Shaping an antibody Fv against an ester cyclase

This site on an ester cyclase from an Ignavibacteria bacterium poses a mixed chemical problem. Proline-rich loops offer nonpolar rings and exposed backbone, while nearby helices carry both charged and hydrophobic side chains. A binder has to cover the greasy surfaces without stranding polar groups away from water.

Target: MKAGKVVEEFLTAIENNNFTKADNFLSKDFKAVGLGPDPLNSDEFLGAHLALNKGLPDFRFNFKITEDRADRVYLKVKITGTHKNTIPSPAPGIKAIPATNKSVVMPEEPVEITVKDNKITKLKLVHVDGGGLMGLMKQLGVELPAEVTH

Starting Fv: VH: EVQLVESGPALVKPTQTLTLTCSFSGFSLSTSGVYVSWIRQPPGKALEWLALISLAESSNYITYSSSLKTRLTISKDTSKSQVVLTMTNMDPVDTATYYCARVPPKEFTGTQWFDLWGRGTLVTVSS VL: QPVLTQPPSASGTPGQRVTISCSGSSSNIEVYSVSWYQQVPGTAPKLLIYGNKNRASGVPDRFSGSKSATSASLAISGLQSEDEADYYCAARDDSGDNPAVFGGGTKLTVL

Predicted complex (target, then binder):
Amino acid sequence: MKAGKVVEEFLTAIENNNFTKADNFLSKDFKAVGLGPDPLNSDEFLGAHLALNKGLPDFRFNFKITEDRADRVYLKVKITGTHKNTIPSPAPGIKAIPATNKSVVMPEEPVEITVKDNKITKLKLVHVDGGGLMGLMKQLGVELPAEVTH
Amino acid sequence: EVQLVESGPALVKPTQTLTLTCSFSGFSLSTSGVYVSWIRQPPGKALEWLALISLAESSNYITYSSSLKTRLTISKDTSKSQVVLTMTNMDPVDTATYYCARVPPKEFTGTQWFDLWGRGTLVTVSS
Amino acid sequence: QPVLTQPPSASGTPGQRVTISCSGSSSNIEVYSVSWYQQVPGTAPKLLIYGNKNRASGVPDRFSGSKSATSASLAISGLQSEDEADYYCAARDDSGDNPAVFGGGTKLTVL
């Protein structure tokens, strides 16, 4: 399976709330970087997306693959969704976030994904102004603590 | 050499205020920071979370147990590498070993886990 | 009813595999990750598992964690006498507004 197809099926599985399928695309040593000060393992990354999908049931990556190399996929995401349900707490010291009914339209965010043996081993979110968890929470009117920002 | 050490009185009378200090060393206080929590354990019983405070210099985030929040105050003095917990109106049911513990920061989850624990300090509340 | 339910005790013989369950709900384990702690009597708790399945530094690989829906499980393979301890699960619970609820604990006896 080509690396770009692995990435496409992984992201589509998340959008469809099929986290068992999504987890099967991740290696045991998977790390997601660029989302905060520390890397996330597979359970933390997928748990965060489960939380977002619960709060934004129409959550979409709107991804576009820009380059598909043998072991590296470059793509852009433009996350959209509507905050119709409670979002589970996104950080220690912050409560779960009741529905605001606000629409989220994130800026386009570059993502780099490393694929080995049909498993994703690393996902890197490249920082852009207004991106990331802080940008999403700001659109919902929520301030995050300094501990979880970069 | 990463350490957390609790200190405070071993014996407190009912109605008195308990003051506990957590002295920490050997870990960096970056801009992302870490958190310290207090957790207690009555003899022979389960662990109970009490409070959390951010150690980041730019943050004053504090969270208390909802059932105990009217009795608890947590503060920090990062220049002394200390966190202080105050609990008012002590009662014999508050007899427990009190622990401070480190909580690493994690984005996208409100989950706390306690990756480093102090040895604990037993506080007996007796008339 | 306890927020996170663990069996009060478990037992096994050296070399066996033992599992300890932690039952929660949609307000906790379903949406928040689970951590597990070992407490040898007279000592402070020690982190074993965080993020449902990641072993803390220095924890032998015979300890493993998993989560399915609203339940979590700690498994200990190759049981050894030093594994005799109390074991606690923990997770955030939104229904009680409690960022770290502990289970009631499981006393593991090695026979």

All structures and binding effects here are computer predictions, not laboratory measurements. Numbering is sequential along each chain. Binder residues are marked VH or VL, and unmarked numbered residues belong to the target. Each mutant is built from and compared with the working design, the best so far.

What does VH Tyr35→Phe do in CDR-H1?

Result: The substitution is predicted to be neutral, and the working design stands. Tyrosine lies against Pro92 and Glu147, whereas phenylalanine, lacking the hydroxyl, keeps Glu147 and trades Pro92 for Pro145. VH Tyr61 also picks up Ile94. Exchanging one proline for another may roughly balance out.

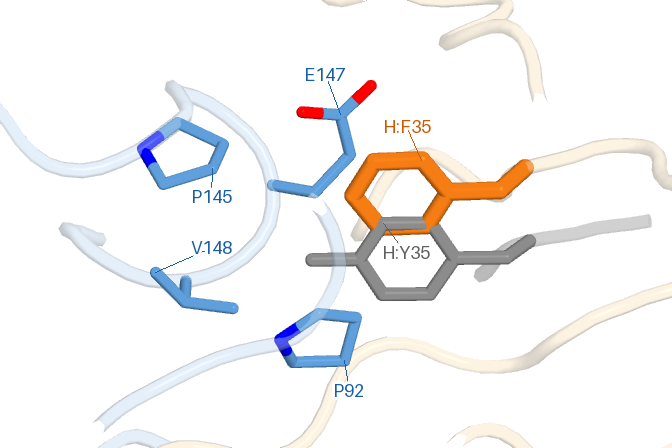
VH Tyr35→Phe beside Pro92, Pro145 and Glu147, with the old side chain gray, the new one orange and target residues blue. In every panel, a dashed line is a polar contact in that particular model; the text follows the consensus of the predictions, so the two can differ.

How does VH Ser58→Ala + VL Tyr32→Asn, in CDR-H2 and CDR-L1, fare?

Result: This pair is predicted to be deleterious and is dropped. VH Ser58 only grazes Ala146, but VL Tyr32 covers Pro88 and Ser89 and hydrogen-bonds to the Ser89 backbone. The mutant cannot be placed reliably on the target. Losing the aromatic ring is a plausible cause, although neither substitution is tested alone.

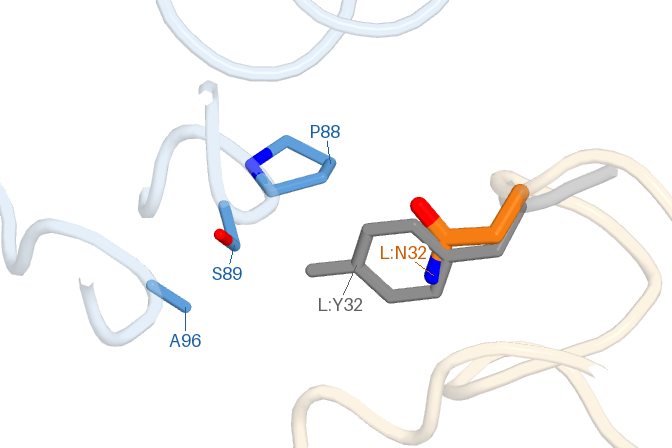
VL Tyr32→Asn, laid onto the earlier design's pose, near Pro88, Ser89 and Ala96.

What follows from VH Tyr61→Phe + VL Val31→Gln, in the same loops?

Result: The prediction is strongly deleterious, so neither is kept. In the working design VH Tyr61 rests on Pro145, and VL Val31 sits against Lys54 and Pro88. The mutant removes a hydroxyl and replaces a compact hydrophobe with a longer polar amide. It has no dependable binding geometry to show which matters more.

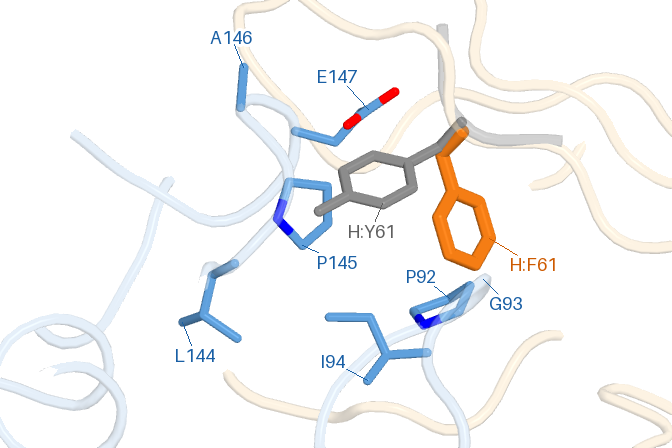
VH Tyr61→Phe, overlaid on the earlier design's pose, near Ile94, Pro145 and Glu147.

What happens with VL Asp97→Asn in CDR-L3?

Result: Asparagine is predicted to be strongly deleterious, and aspartate stays. The aspartate touches Lys95 and forms a salt bridge with it, while the mutant yields no trustworthy complex. Since the amide preserves size but removes charge, the current pose may depend on that ion pair.

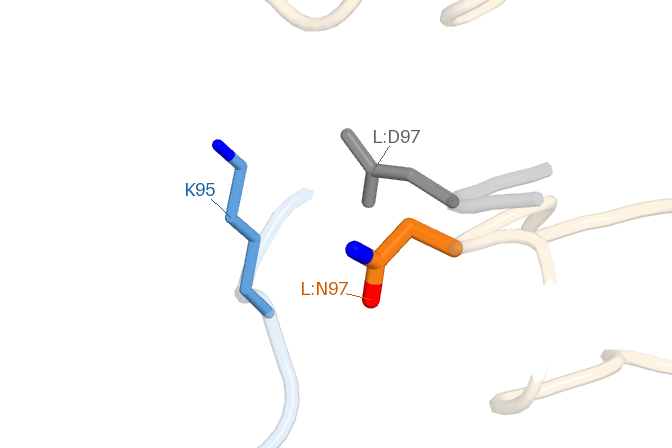
VL Asp97→Asn beside Lys95.

How does VL Tyr32→Asn + VL Gly51→Lys, in CDR-L1 and CDR-L2, compare?

Result: Predicted to be strongly deleterious, the mutant is set aside. It again removes the ring covering Pro88 and Ser89, and adds a long cation where glycine just brushes Asp43. The nearby acid might suit lysine, but the position may lack room. With the mutant's placement uncertain, this remains conjecture.

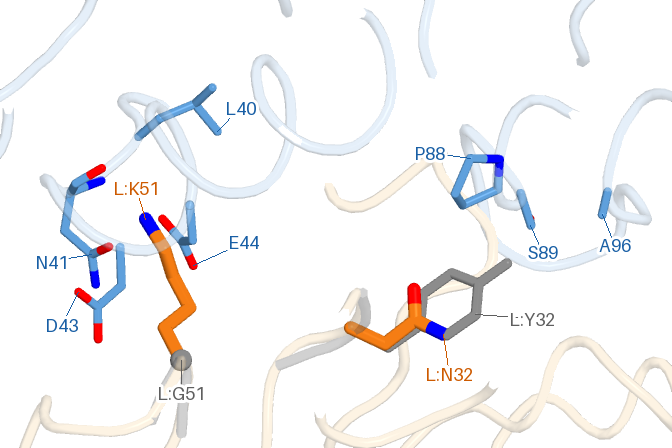
VL Tyr32→Asn + VL Gly51→Lys, superimposed on the earlier design's pose, with Asp43, Glu44, Pro88 and Ser89.

What is the effect of VL Val31→Leu in CDR-L1?

Result: A strongly deleterious effect is predicted, and valine remains. Valine meets both Lys54 on a helix and Pro88 on a loop, whereas leucine leaves the Fv without a reliable pose. Both are hydrophobic, which suggests that size and shape matter here.

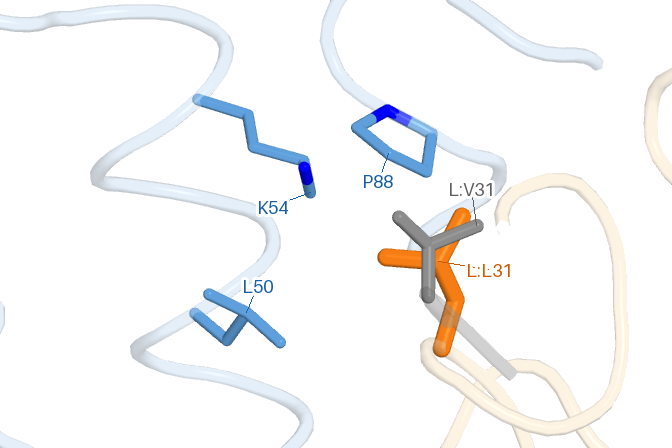
VL Val31→Leu among Leu50, Lys54 and Pro88.

What does VH Tyr35→Trp do in CDR-H1?

Result: Tryptophan is predicted to be beneficial and enters the working design. It retains the contacts with Pro92 and Glu147 and adds Pro145. VH Tyr61 gains Ile94, but that also happens in the neutral phenylalanine mutant. The likelier advantage is that the broad indole spans both prolines, whose rings pair well with aromatic faces.

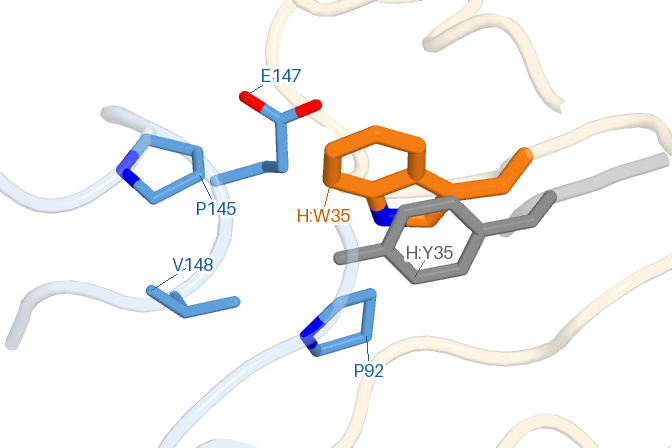
VH Tyr35→Trp beside Pro92, Pro145 and Glu147.

What comes of VH Pro105→Tyr + VH Glu107→Ile in CDR-H3?

Result: Together they are predicted to be strongly beneficial, and both are carried forward. Where VH Pro105 only skims Asp38 and Glu147, tyrosine lies against Ala91, Pro92 and Val148 and hydrogen-bonds to the Glu147 backbone. VH Glu107 hydrogen-bonds to the Gly36 backbone and touches Gly36, Pro37, Leu133 and Val148. Isoleucine gives up that bond and nestles against Pro37, Pro90, Val148 and Thr149.

The pose shifts. VH Ser32 gains His150, VH Tyr61 gains Glu147 and VH Lys106 gains Asp38, while VH Trp35 leaves Pro145 and Glu147, and VH Ser54 loses its hydrogen bond to Glu147. Filling space with a ring and removing a charge from largely nonpolar surroundings could both help, but their contributions cannot be separated.

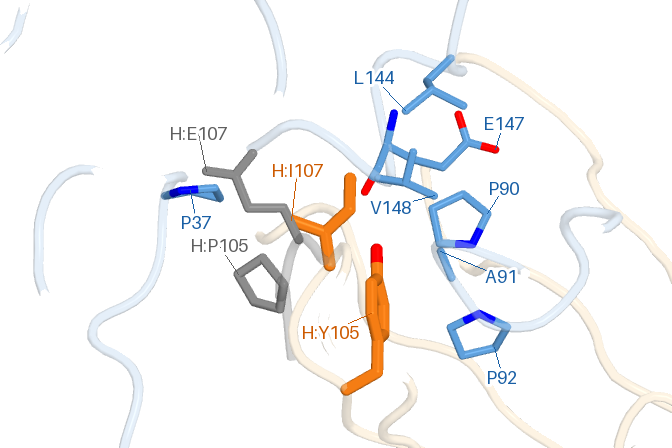
VH Pro105→Tyr + VH Glu107→Ile with Pro37, Pro90, Pro92, Glu147 and Val148.

How does VL Val31→Ile in CDR-L1 fare?

Result: The mutant is predicted to be strongly deleterious and is discarded. Isoleucine touches Lys54 and Pro88 just as valine does, though VH Ile107 loses Pro37. The extra carbon may nudge the Fv out of register, but the contacts hardly explain so large a penalty.

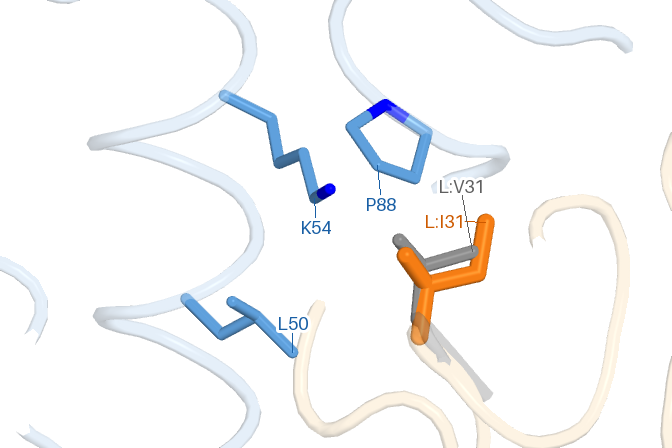
VL Val31→Ile among Leu50, Lys54 and Pro88.

What happens with VH Ser54→Asn + VL Asp94→Tyr, in CDR-H2 and CDR-L3?

Result: The predicted effect is deleterious, leaving the working design unchanged. Tyrosine settles onto Pro88 and Ala96, which aspartate scarcely reaches, but asparagine loses the serine's contact with Glu147. VH Ile107 trades Pro37 for Leu144, VH Phe108 trades Met134 for Ala48, and VH Ser32 leaves His150. The losses seem to outweigh the new packing.

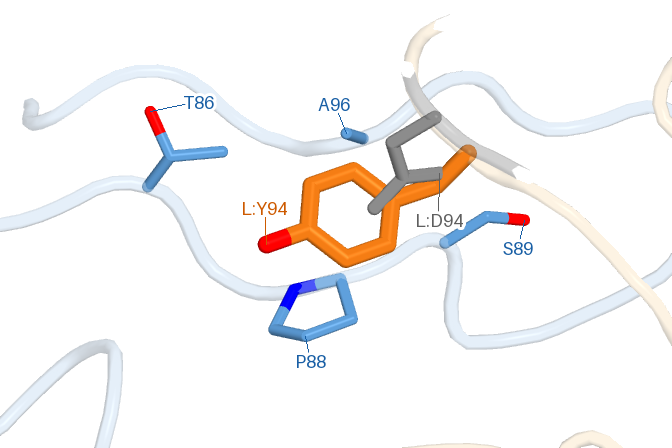
VL Asp94→Tyr near Pro88, Ser89 and Ala96.

What follows from VL Val31→Ile + VL Asn98→Asp, in CDR-L1 and CDR-L3?

Result: Neither is adopted, as the combination is predicted to be strongly deleterious. Isoleucine loses Lys54 and only glances off Pro88, and VL position 98 has no lasting target contact in either form. VH Tyr61 comes away from Glu147, VH Tyr105 from Val148 and VH Thr109 from Leu40. Given its effect alone, isoleucine probably suffices to explain the outcome.

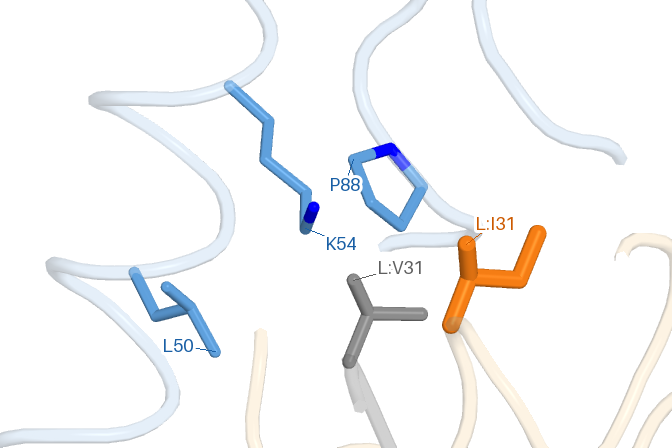
VL Val31→Ile shown with Leu50, Lys54 and Pro88.

How does VL Lys53→Arg + VL Asn98→Asp, in CDR-L2 and CDR-L3, compare?

Result: This mutant is predicted to be deleterious and is not retained. Arginine preserves lysine's salt bridges to Asp23 and Asp43 but not its close packing against Asp43, and VL position 98 remains unengaged. The Fv shifts, bringing VH Trp35 and VH Tyr105 onto Pro145, the latter with a hydrogen bond to its backbone. Meanwhile VH Ala56 and VH Ser59 lose Glu147, and VH Ser32 loses His150. Either substitution could drive the rearrangement.

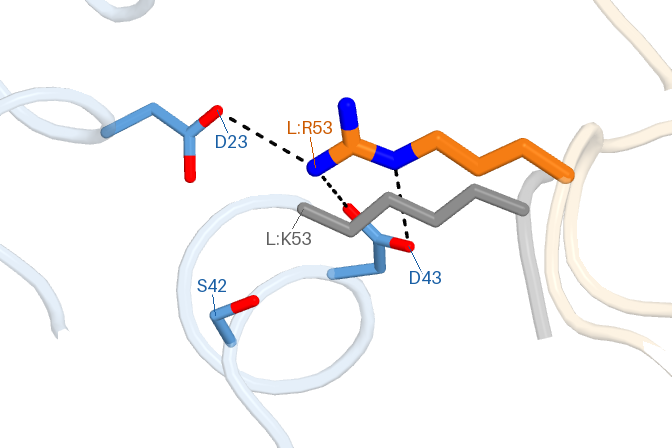
VL Lys53→Arg beside Asp23, Ser42 and Asp43.

What is the effect of VL Val31→Ile + VL Lys53→Arg, in CDR-L1 and CDR-L2?

Result: The pair is predicted to be strongly deleterious, and the working design stands. Isoleucine adds Leu50 to valine's contacts, arginine keeps the salt bridges and hydrogen-bonds to Ser42, and VL Asn54 gains a hydrogen bond to Asp43. However, VH Ala56 loses Glu147, VH Ile107 loses Pro37 and VL Tyr32 loses Ser89. Extra bulk at VL position 31 is again the likely cause.

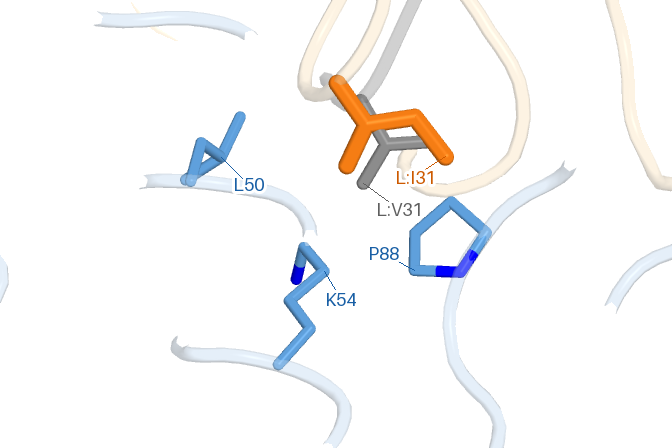
VL Val31→Ile next to Leu50, Lys54 and Pro88.

What comes of VL Lys53→Arg + VL Asp97→Gly, in CDR-L2 and CDR-L3?

Result: A beneficial effect is predicted, and both join the working design. Arginine keeps the salt bridges to Asp23 and Asp43, stays snug against Asp43 and adds a hydrogen bond to Ser42, as its broad guanidinium group allows. VL Arg92 gains packing against Ser89. VL Asp97 no longer holds Lys95 steadily in the design being mutated, and glycine makes no stable contact either. That may explain why the charge can go now, despite the earlier asparagine result. Neither substitution can be credited alone.

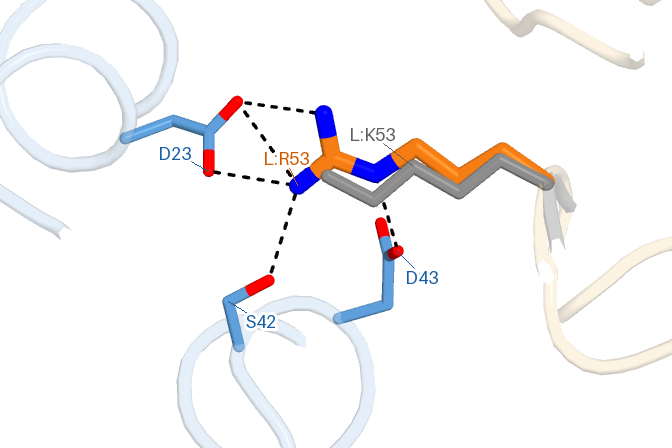
VL Lys53→Arg shown with Asp23, Ser42 and Asp43.

The best design overall carries VH Tyr35→Trp + VH Pro105→Tyr + VH Glu107→Ile + VL Lys53→Arg + VL Asp97→Gly. It is predicted to be far better than the start, with a confidently modelled interface.

Final Fv: VH: EVQLVESGPALVKPTQTLTLTCSFSGFSLSTSGVWVSWIRQPPGKALEWLALISLAESSNYITYSSSLKTRLTISKDTSKSQVVLTMTNMDPVDTATYYCARVPYKIFTGTQWFDLWGRGTLVTVSS VL: QPVLTQPPSASGTPGQRVTISCSGSSSNIEVYSVSWYQQVPGTAPKLLIYGNRNRASGVPDRFSGSKSATSASLAISGLQSEDEADYYCAARDDSGGNPAVFGGGTKLTVL

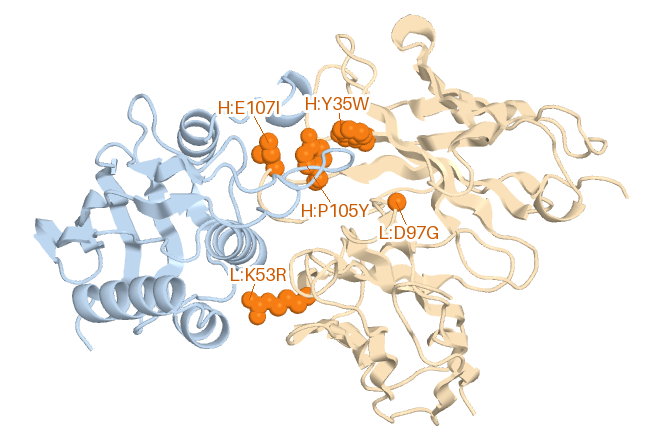
The whole final complex, with the target pale blue, the binder pale orange and side chains that differ from the start as orange spheres.

For this target, the predictions favor aromatic and aliphatic side chains over the proline-rich loops: VH Trp35 and VH Tyr105 at Pro92, VH Tyr61 at Ile94 and Pro145, VH Ile107 at Pro37 and Pro90, and VL Tyr32 at Pro88 and Ser89. VH Phe108 extends this surface to Leu133, Met134 and Met137, while its backbone hydrogen-bonds to that of Pro90. Around this core they favor complementary charges, pairing VH Lys106 with Glu44, VL Glu30 with Lys54, and VL Arg53 with Asp23 and Asp43.

They argue most consistently against enlarging VL Val31, even by one carbon. Replacing VL Tyr32 with asparagine or VL Asn98 with aspartate also looks unfavorable, though each appears only in pairs, and the charge of VL Asp97 seems worth keeping whenever it engages Lys95. New local contacts are no guarantee of better predicted binding, so weigh them against what the rest of the interface gives up.